# Mutating an antibody Fv against a Bdellovibrionota HMA domain

A surface made of a helix and a neighboring strand poses a mixed chemical problem: a binder has to cover nonpolar side chains while accommodating the charges, amides and backbone groups between them. The site on this target, an HMA domain-containing protein from Bdellovibrionota, was such a surface, with methionine and isoleucine set among arginine, asparagine and acidic residues.

Target sequence: MGVCGGKMKALDIEVTGMSCGGCVKKITDHFQSLAGVDQVQVELDQQKIKMNLEDNVSNMRIRNDLIELGFQVTKMTKV

Starting antibody Fv: VH: DVQLQESGPGLVKPSQSLSLTCSVTGYVSQKKYMDSWIRQFPGNKLEWMGYINKMGNATFNPSLKSRFSITRDTSKNQFFLKLNSVTTEDTATYYCTRLDLDEESRMFWGQGTSVTVSS VL: DIQLTQTTSSLSASLGDRVTISCRASQDTDEGFNWYQQKPDGTVKLLIYYADKLESGVPSRFTASGSGRDYSLAISNLEQEDIATYFCQQLLDAPWTFGGGTKLEIK

Modelled complex:
């Protein structure tokens, strides 16, 4: 395993406004390019996003980025 | 410097609709933001009413039971509150706010406008 | 919904004192947490955002700390201008919620 691993966290994010596969790609492309975000899973039917990310990445930044992309965040849960 | 200014009537009769305008000045056009209405009841309790993003998507406090809407006119840098079927329990000071989406939870507030619902 | 509790509704202190105002959330807010000063005329000023970041133009005698569910605001070297009501807010989850406020008086 890599020596540079930091503390990781997982987020379950409930959203509204995801209507199609374009939304899935938009979210996935954005967050997978973001430093410290390891894995992004978008569940279109359930209007949920799951992420694994470094603990030092701000949950507020994730929420704010989703809002800027045009989605409404109703709940964020650290798992 | 972001500046927010509320405007609208200070007195509304029960069962009518309350309409307020927030005018925003002093922002940079490239900033990412989200706008809200917050009210403060007599006795100091603060209640967030809802927010609207730059694209016009809105989220509401369920306590308002679909009486509340928030809309925007981006060309005028304004956003609006409409609260239907008001009662004396809607008497409050109403504030508009802007959240800077690039700075976590940094928020700018208007001065507040007092609204009384009275027959 | 996340409920915020400021158990102290009022404080009385002397000029030059240090006071601490506490706010407890019913669930983790993960530092999505602000502190405000409301002057008697109703104007609201952001003091602290994202749990511990000082807003521009706010004196460094205001500090804040906390994480998870427990947050506090400290005011050192109290001045007459600090007479106000202080509110906490969480803004991670909608609906955003506020504490009941703590009124500070200088005796």
């Amino acid at each position: 395993m890599g020596v540079c691993g930091g503390k990781m966290k997982a987020l379950d994010i409930e959203v509204t406004g995801m209507s199609c596969g374009g939304c899935v790609k938009k979210i996935t492309d954005h967050f997978q390019s973001l430093a410290g975000v390891d894995q992004v899973q978008v569940e279109l039917d359930q209007q949920k996003i799951k992420m694994n990310l470094e603990d030092n990445v701000s949950n507020m930044r994730i929420r704010n980025d989703l809002i800027e992309l045009g989605f409404q965040v109703t709940k964020m849960t650290k798992v | 410097d972001v500046q927010l200014q509320e405007s609208g009537p200070g007195l509304v009769k029960p069962s009518q609709s309350l309409s307020l305008t927030c005018s925003v000045t002093g922002y940079v056009s490239q900033k990412k933001y989200m706008d809200s209405w917050i009210r403060q009841f007599p006795g100091n309790k603060l209640e967030w009413m809802g927010y609207i993003n730059k694209m016009g998507n809105a989220t509401f406090n369920p306590s308002l039971k679909s009486r509340f809407s928030i809309t925007r006119d981006t060309s005028k840098n304004q956003f609006f509150l409409k609260l239907n079927s008001v009662t004396t329990e809607d008497t409050a000071t109403y504030y508009c706010t802007r959240l800077d989406l690039d700075e976590e939870s940094r928020m700018f507030w208007g001065q507040g406008t007092s609204v009384t619902v009275s027959s | 919904d996340i409920q915020l509790t400021q158990t102290t509704s009022s404080l009385s202190a002397s000029l030059g004192d240090r006071v601490t105002i506490s706010c407890r959330a019913s669930q983790d807010t993960d530092e999505g947490f602000n502190w405000y000063q409301q002057k008697p005329d109703g104007t609201v000023k952001l003091l602290i955002y994202y749990a511990d970041k000082l807003e521009s133009g706010v004196p460094s005698r205001f500090t804040a700390s906390g994480s998870g569910r427990d947050y506090s605001l400290a005011i050192s070297n109290l001045e007459q201008e600090d007479i106000a009501t202080y509110f906490c807010q969480q803004l991670l989850d909608a609906p955003w919620t506020f504490g009941g406020g703590t009124k500070l008086e200088i005796k």

Structures and outcomes alike came from comparing computed models, and none was measured. Residues were numbered sequentially along each chain, without an antibody numbering scheme. Each mutant was compared with the parent sequence, meaning the best design up to that point.

## Light-chain L91F/A94T

The light-chain CDR-L3 mutant L91F/A94T ranked lower than the starting design. Light-chain L91 had hydrogen-bonded through its backbone to target R63, while light-chain A94 had only grazed target T74. Both side chains grew, but the mutant could not be placed reliably on the target, so its contacts offered no explanation. Neither mutation was kept.

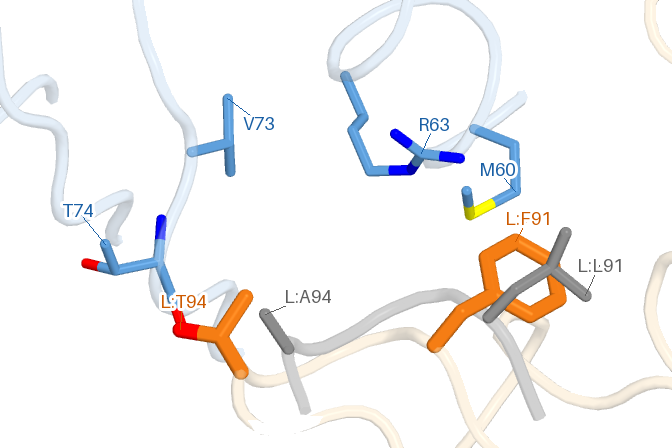
Light-chain L91F/A94T, with old side chains in gray, new ones in orange, and target M60, R63, V73 and T74 in blue. The close-ups each come from a single predicted structure, whose polar contacts are dashed; the text follows the consensus of the predictions, so the two can differ.

## Heavy-chain N53L

Heavy-chain N53L, in CDR-H2, came out about level with the parent sequence. The asparagine had hydrogen-bonded to the backbone of target I67, whereas leucine, with no polar side-chain group, packed against that residue. Heavy-chain E104 and light-chain Y50 gained contacts with target S58, but light-chain L91 lost its bond to target R63, and light-chain D93 let go of target K75 and M76. These changes may have offset one another, and the asparagine stayed.

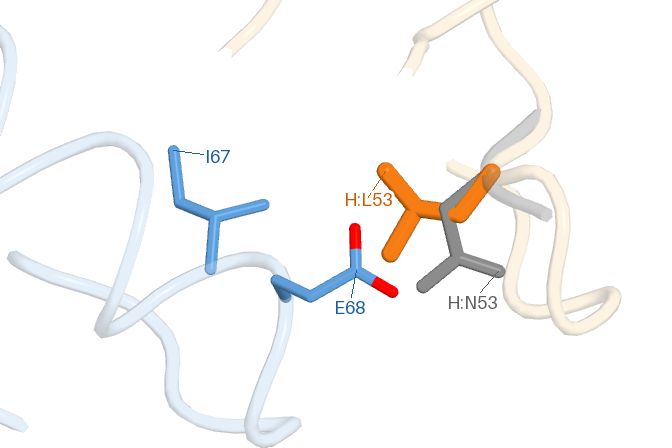
Heavy-chain N53L beside target I67 and E68, with the old binder superimposed on the new pose.

## Heavy-chain M34L

The calculation favored heavy-chain M34L, in CDR-H1. Both methionine and leucine packed against I67 on the target helix, and the only added contact lay elsewhere, between light-chain A94 and target Q72. The shorter, branched leucine may have fitted the same hydrophobic spot more snugly, although the contacts did not establish this. M34L entered the parent sequence.

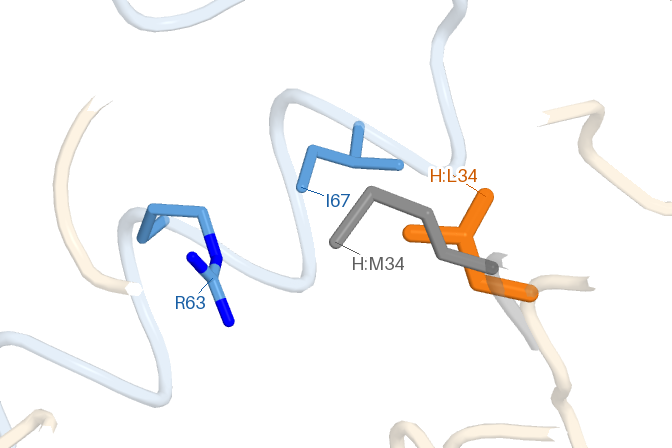
Heavy-chain M34L with target R63 and I67.

## Light-chain L91F

On its own, light-chain L91F gave a predicted loss. The phenylalanine kept the backbone hydrogen bond to target R63 and added packing against target M60, which light-chain L92 now also reached. However, heavy-chain E104 lost its packing on that methionine, and heavy-chain L101 and E104 both lost their backbone hydrogen bonds to target N64. The larger ring seemed to gain its contact at the expense of CDR-H3's hold on the helix. Leucine was retained.

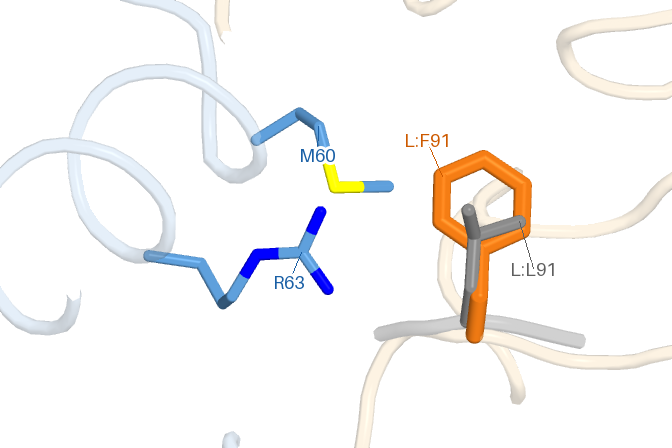
Light-chain L91F with target M60 and R63.

## Light-chain L92F/D93V

Light-chain L92F/D93V came out ahead in the prediction. Light-chain L92 had packed against target R63 and M76 and made a backbone hydrogen bond to the arginine. Phenylalanine preserved all of this and extended to target N59 and M60. Light-chain D93 had packed against target T74 and K75 and bonded to the backbone of target M76, while valine lay against target V73 and T74. Light-chain Y50 lost its hydrogen bond to target S58.

Broader nonpolar coverage of helix and strand plausibly outweighed the lost bonds, though neither mutation was tested alone. Both were carried forward.

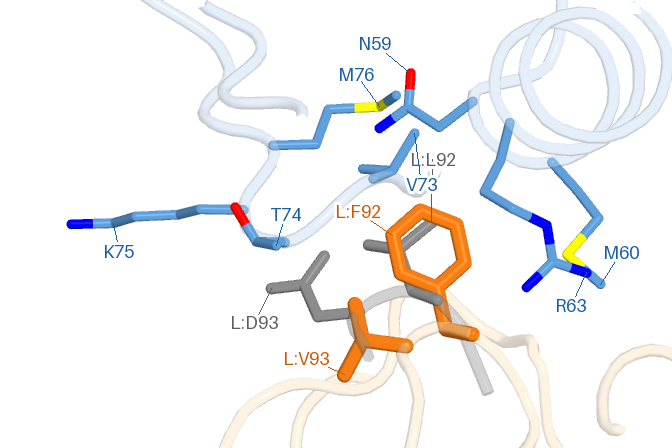
Light-chain L92F/D93V with target N59, M60, R63, V73, T74, K75 and M76.

## Heavy-chain N57F/E104N

The ranking scarcely moved with heavy-chain N57F/E104N. Heavy-chain F57 packed against target G70, as the asparagine had. Heavy-chain N104 gave up the glutamate's packing on target M60 but kept the backbone hydrogen bond to target N64, which evidently did not require a charged side chain. Heavy-chain T59 gained a hydrogen bond to target Q72. The pair was not adopted.

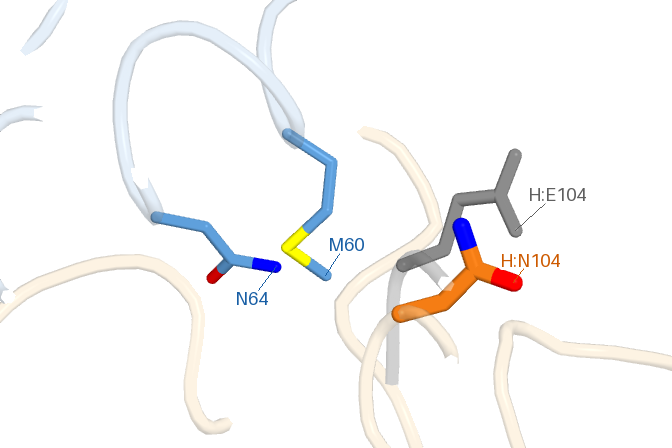
Heavy-chain E104N with target M60 and N64.

## Light-chain D30E/G32A

Light-chain D30E/G32A, in CDR-L1, was disfavored by the calculation. Both positions had been at the margin of the interface in the parent sequence. The longer glutamate now hydrogen-bonded to target N59, and the alanine methyl packed against target M60, but light-chain F92 lost its packing on those same two residues. The loops may have competed for one patch, so that new contacts merely displaced existing ones. The parent sequence was unchanged.

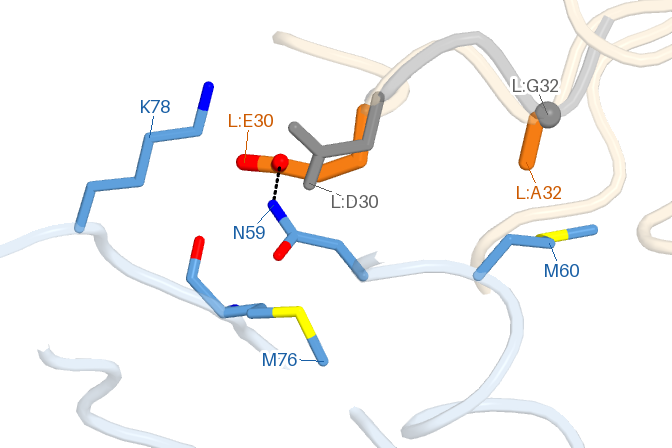
Light-chain D30E/G32A with target N59, M60, M76 and K78.

## Heavy-chain T59L with light-chain G32Y

Combining heavy-chain T59L with light-chain G32Y produced a large predicted loss. The leucine packed against target Q72, as threonine had, while the tyrosine pressed against target M60 and R63 where glycine had made almost no contact. Light-chain F92 again came off target N59 and M60, and heavy-chain E104 lost its backbone bond to target N64. Heavy-chain K32 gained a salt bridge to target D65 but approached the like charge of target R61.

Crowding at light-chain position 32 would fit both the alanine and tyrosine results, although each came with a second mutation. This mutant was discarded.

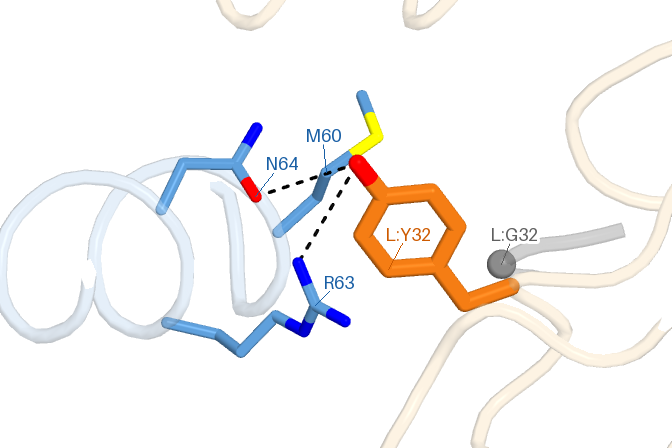
Light-chain G32Y with target M60, R63 and N64.

## Light-chain F92Y

Light-chain F92Y ranked about the same as the parent sequence. Tyrosine kept the backbone hydrogen bond to target R63 and the packing on target M76, but no longer packed against target N59, M60 or R63. The contacts did not explain why this cost so little, and the result cautioned against blaming the preceding losses solely on that packing. Phenylalanine stayed.

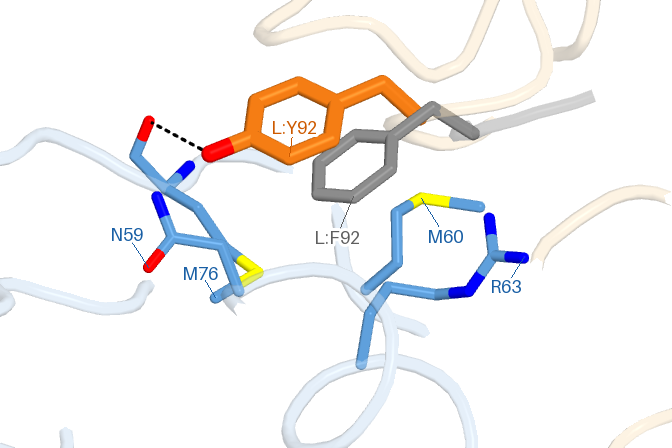
Light-chain F92Y with target N59, M60, R63 and M76.

## Heavy-chain E104L/S105R

The heavy-chain CDR-H3 mutant E104L/S105R came out far behind in the prediction. Heavy-chain E104 had packed against target M60 and bonded through its backbone to target N64, whereas leucine made no lasting contact. Heavy-chain R105 packed on the methionine that serine had only brushed, but brought a positive charge close to target R63. Heavy-chain L101 also lost its bond to target N64, and light-chain F92 its packing on target R63. Charge repulsion and a displaced loop could both have contributed, and neither mutation was kept.

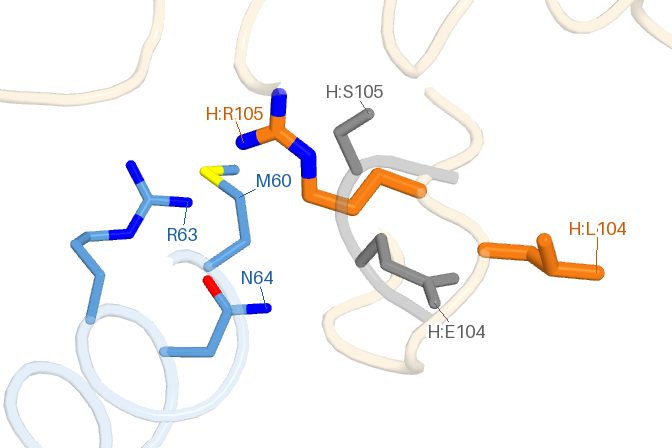
Heavy-chain E104L/S105R with target M60, R63 and N64.

## Heavy-chain K32R/T59G

Heavy-chain K32R/T59G gave a predicted gain. The lysine had packed against target E68 and formed a salt bridge with it. Arginine kept the packing but paired with target D65, despite lying near the positive target R61. At heavy-chain position 59, glycine gave up most of threonine's contact with target Q72, while heavy-chain Y51 gained packing on that glutamine and the backbone of heavy-chain F60 hydrogen-bonded to it.

The broad guanidinium group may have suited the acidic side of the helix, and removing the threonine side chain may have let target Q72 approach the binder's backbone. Their contributions were not separated, and both joined the parent sequence.

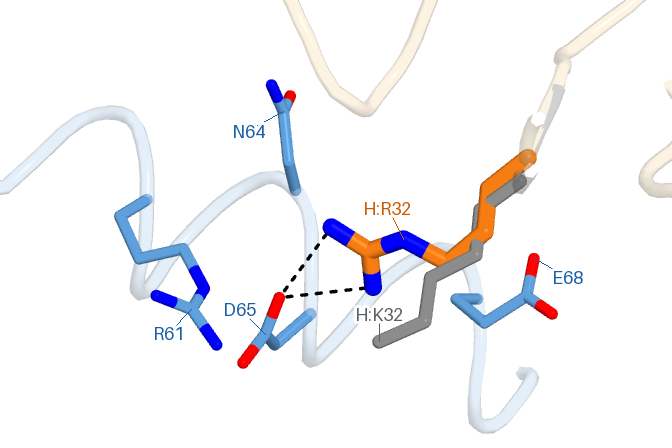
Heavy-chain K32R with target R61, N64, D65 and E68.

## Light-chain A94T

Light-chain A94T alone was essentially neutral in the calculation. Alanine already packed against target Q72 and shared a backbone-to-backbone hydrogen bond with target V73. Threonine kept both, and its hydroxyl added bonds to target Q72 and the backbone of target V73. Light-chain V93 gained packing on target V73, while heavy-chain Y51 lost its packing on target Q72. The new bonds may only have repaid that loss and the cost of taking a hydroxyl out of water. The parent sequence stood.

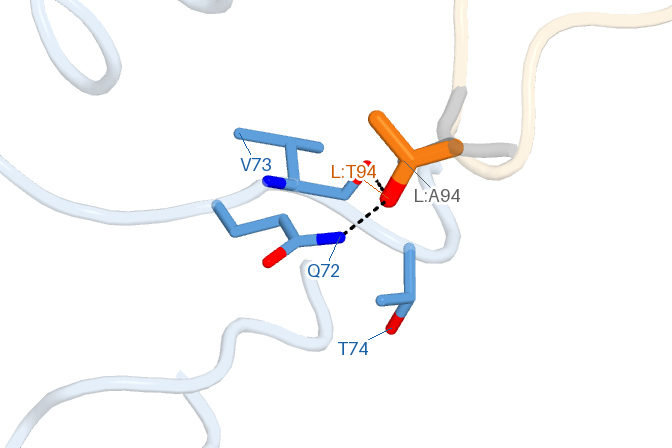
Light-chain A94T with target Q72, V73 and T74.

## Heavy-chain L99Y/S105N

Neither a clear gain nor a clear loss was predicted for heavy-chain L99Y/S105N. Both original residues had hardly reached the target, whereas tyrosine hydrogen-bonded to target R63 and asparagine to target N64. In exchange, heavy-chain E104 lost its backbone bond to target N64, light-chain F92 its packing on target R63, and heavy-chain Y51 its packing on target Q72. The helix appeared to have swapped partners without net benefit, and the mutant was set aside.

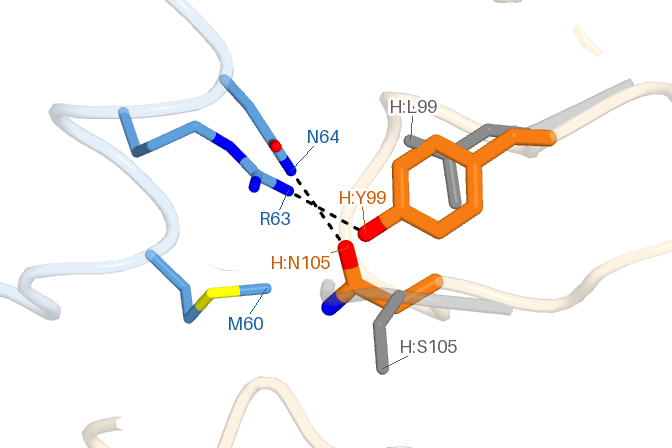
Heavy-chain L99Y/S105N with target M60, R63 and N64.

## Heavy-chain Y51Q/L101S

Heavy-chain Y51Q/L101S ranked lower than the parent sequence. The tyrosine had packed against target I67 and Q72, and the leucine had both packed against target N64 and bonded to it through its backbone. Their smaller, polar replacements only skimmed those residues. Heavy-chain E104 also lost its bond to target N64 and light-chain F92 its packing on target R63, although light-chain V93 gained contact with target V73. Reduced coverage of the helix was a likely cause, and both original residues were retained.

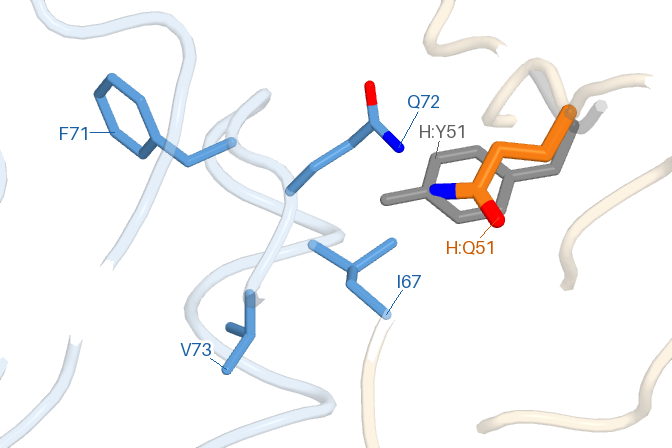
Heavy-chain Y51Q with target I67, F71, Q72 and V73.

## Heavy-chain V28S

Heavy-chain V28S left the ranking much as it was. Neither valine nor serine made a persistent target contact from this CDR-H1 position, consistent with the change in polarity mattering little. It was not carried forward.

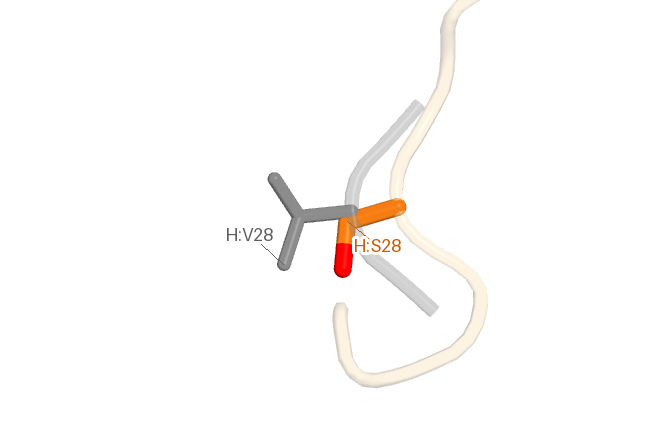
Heavy-chain V28S, with no target residue near enough to be drawn.

## Light-chain A94T/W96Y

Light-chain A94T/W96Y ranked higher than the parent sequence. Threonine again added hydrogen bonds to target Q72 and the backbone of target V73, and light-chain V93 gained packing on target V73. Light-chain Y96, like the tryptophan, only grazed target R63 and I67. Heavy-chain R32 was no longer close to target R61, while heavy-chain Y51 lost its packing on target Q72 and heavy-chain N53 a bond to the backbone of target E68.

Since A94T alone had been neutral in the same parent sequence, W96Y made the difference, either itself or together with the threonine. Its direct contacts did not show how, though the smaller ring might have allowed a shift that eased charge repulsion. Both mutations were kept.

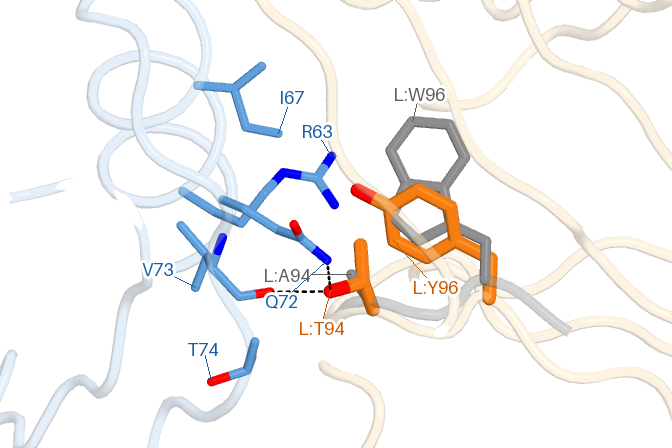
Light-chain A94T/W96Y with target R63, I67, Q72, V73 and T74.

## Heavy-chain N57Y/D100G

Heavy-chain N57Y/D100G roughly tied with the parent sequence. Tyrosine kept the asparagine's packing on target G70 and extended to target L69, and heavy-chain N53 gained a hydrogen bond to target E68. Heavy-chain position 100 had no stable target contact before or after. As with the earlier phenylalanine, a ring beside this target loop brought no evident advantage, although its partner mutation could have masked one. Neither was adopted.

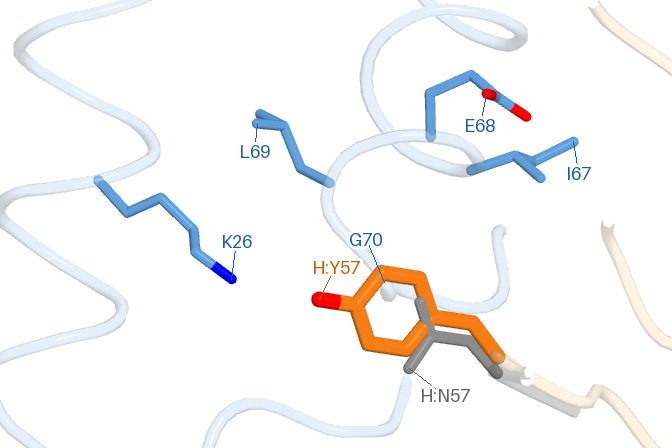
Heavy-chain N57Y with target K26, I67, E68, L69 and G70.

## The resulting design

The best design carried heavy-chain K32R/M34L/T59G and light-chain L92F/D93V/A94T/W96Y. It ranked far higher than the starting design, and its interface was predicted with confidence.

Final sequence: VH: DVQLQESGPGLVKPSQSLSLTCSVTGYVSQKRYLDSWIRQFPGNKLEWMGYINKMGNAGFNPSLKSRFSITRDTSKNQFFLKLNSVTTEDTATYYCTRLDLDEESRMFWGQGTSVTVSS VL: DIQLTQTTSSLSASLGDRVTISCRASQDTDEGFNWYQQKPDGTVKLLIYYADKLESGVPSRFTASGSGRDYSLAISNLEQEDIATYFCQQLFVTPYTFGGGTKLEIK

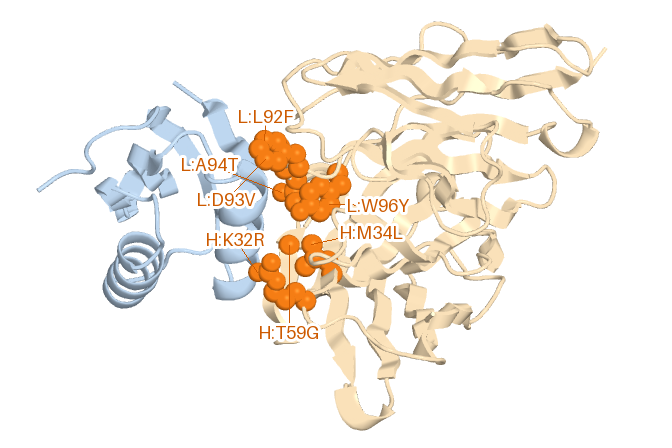
The whole final complex, with the target in pale blue, the binder in pale orange, and side chains that differ from the start as orange spheres.

## What the predictions favored against this target

Along the helix, the predictions favored hydrophobic cover with a well-placed charge beside it. Heavy-chain L34 and Y51 packed against target I67, heavy-chain N53 bonded to that residue's backbone, and heavy-chain L101 covered target N64. Heavy-chain R32 supplied a positive side chain next to target D65 and E68. Of the retained mutations, only heavy-chain M34L was favored as a single change.

CDR-L3 linked the helix to the strand. The favored arrangement had an aromatic ring at light-chain position 92 against target M76, a small nonpolar residue at light-chain 93 along target V73 to K75, and light-chain T94, accompanied by Y96, bonding to target Q72 and V73. Light-chain D30 bonded to target N59. Backbone groups supplied further polar contacts, from light-chain L91 and F92 to target R63 and from heavy-chain F60, next to the new glycine, to target Q72.

The disfavored mutants argued against a ring at light-chain 91 and, less directly because the mutations came in pairs, against added bulk at light-chain 32, positive charge at heavy-chain 105 near target R63, and smaller polar residues at heavy-chain 51 and 101. Extra packing on target M60 repeatedly came out behind when it displaced neighboring contacts, so the predictions favored covering helix and strand together while leaving adjacent loops enough room.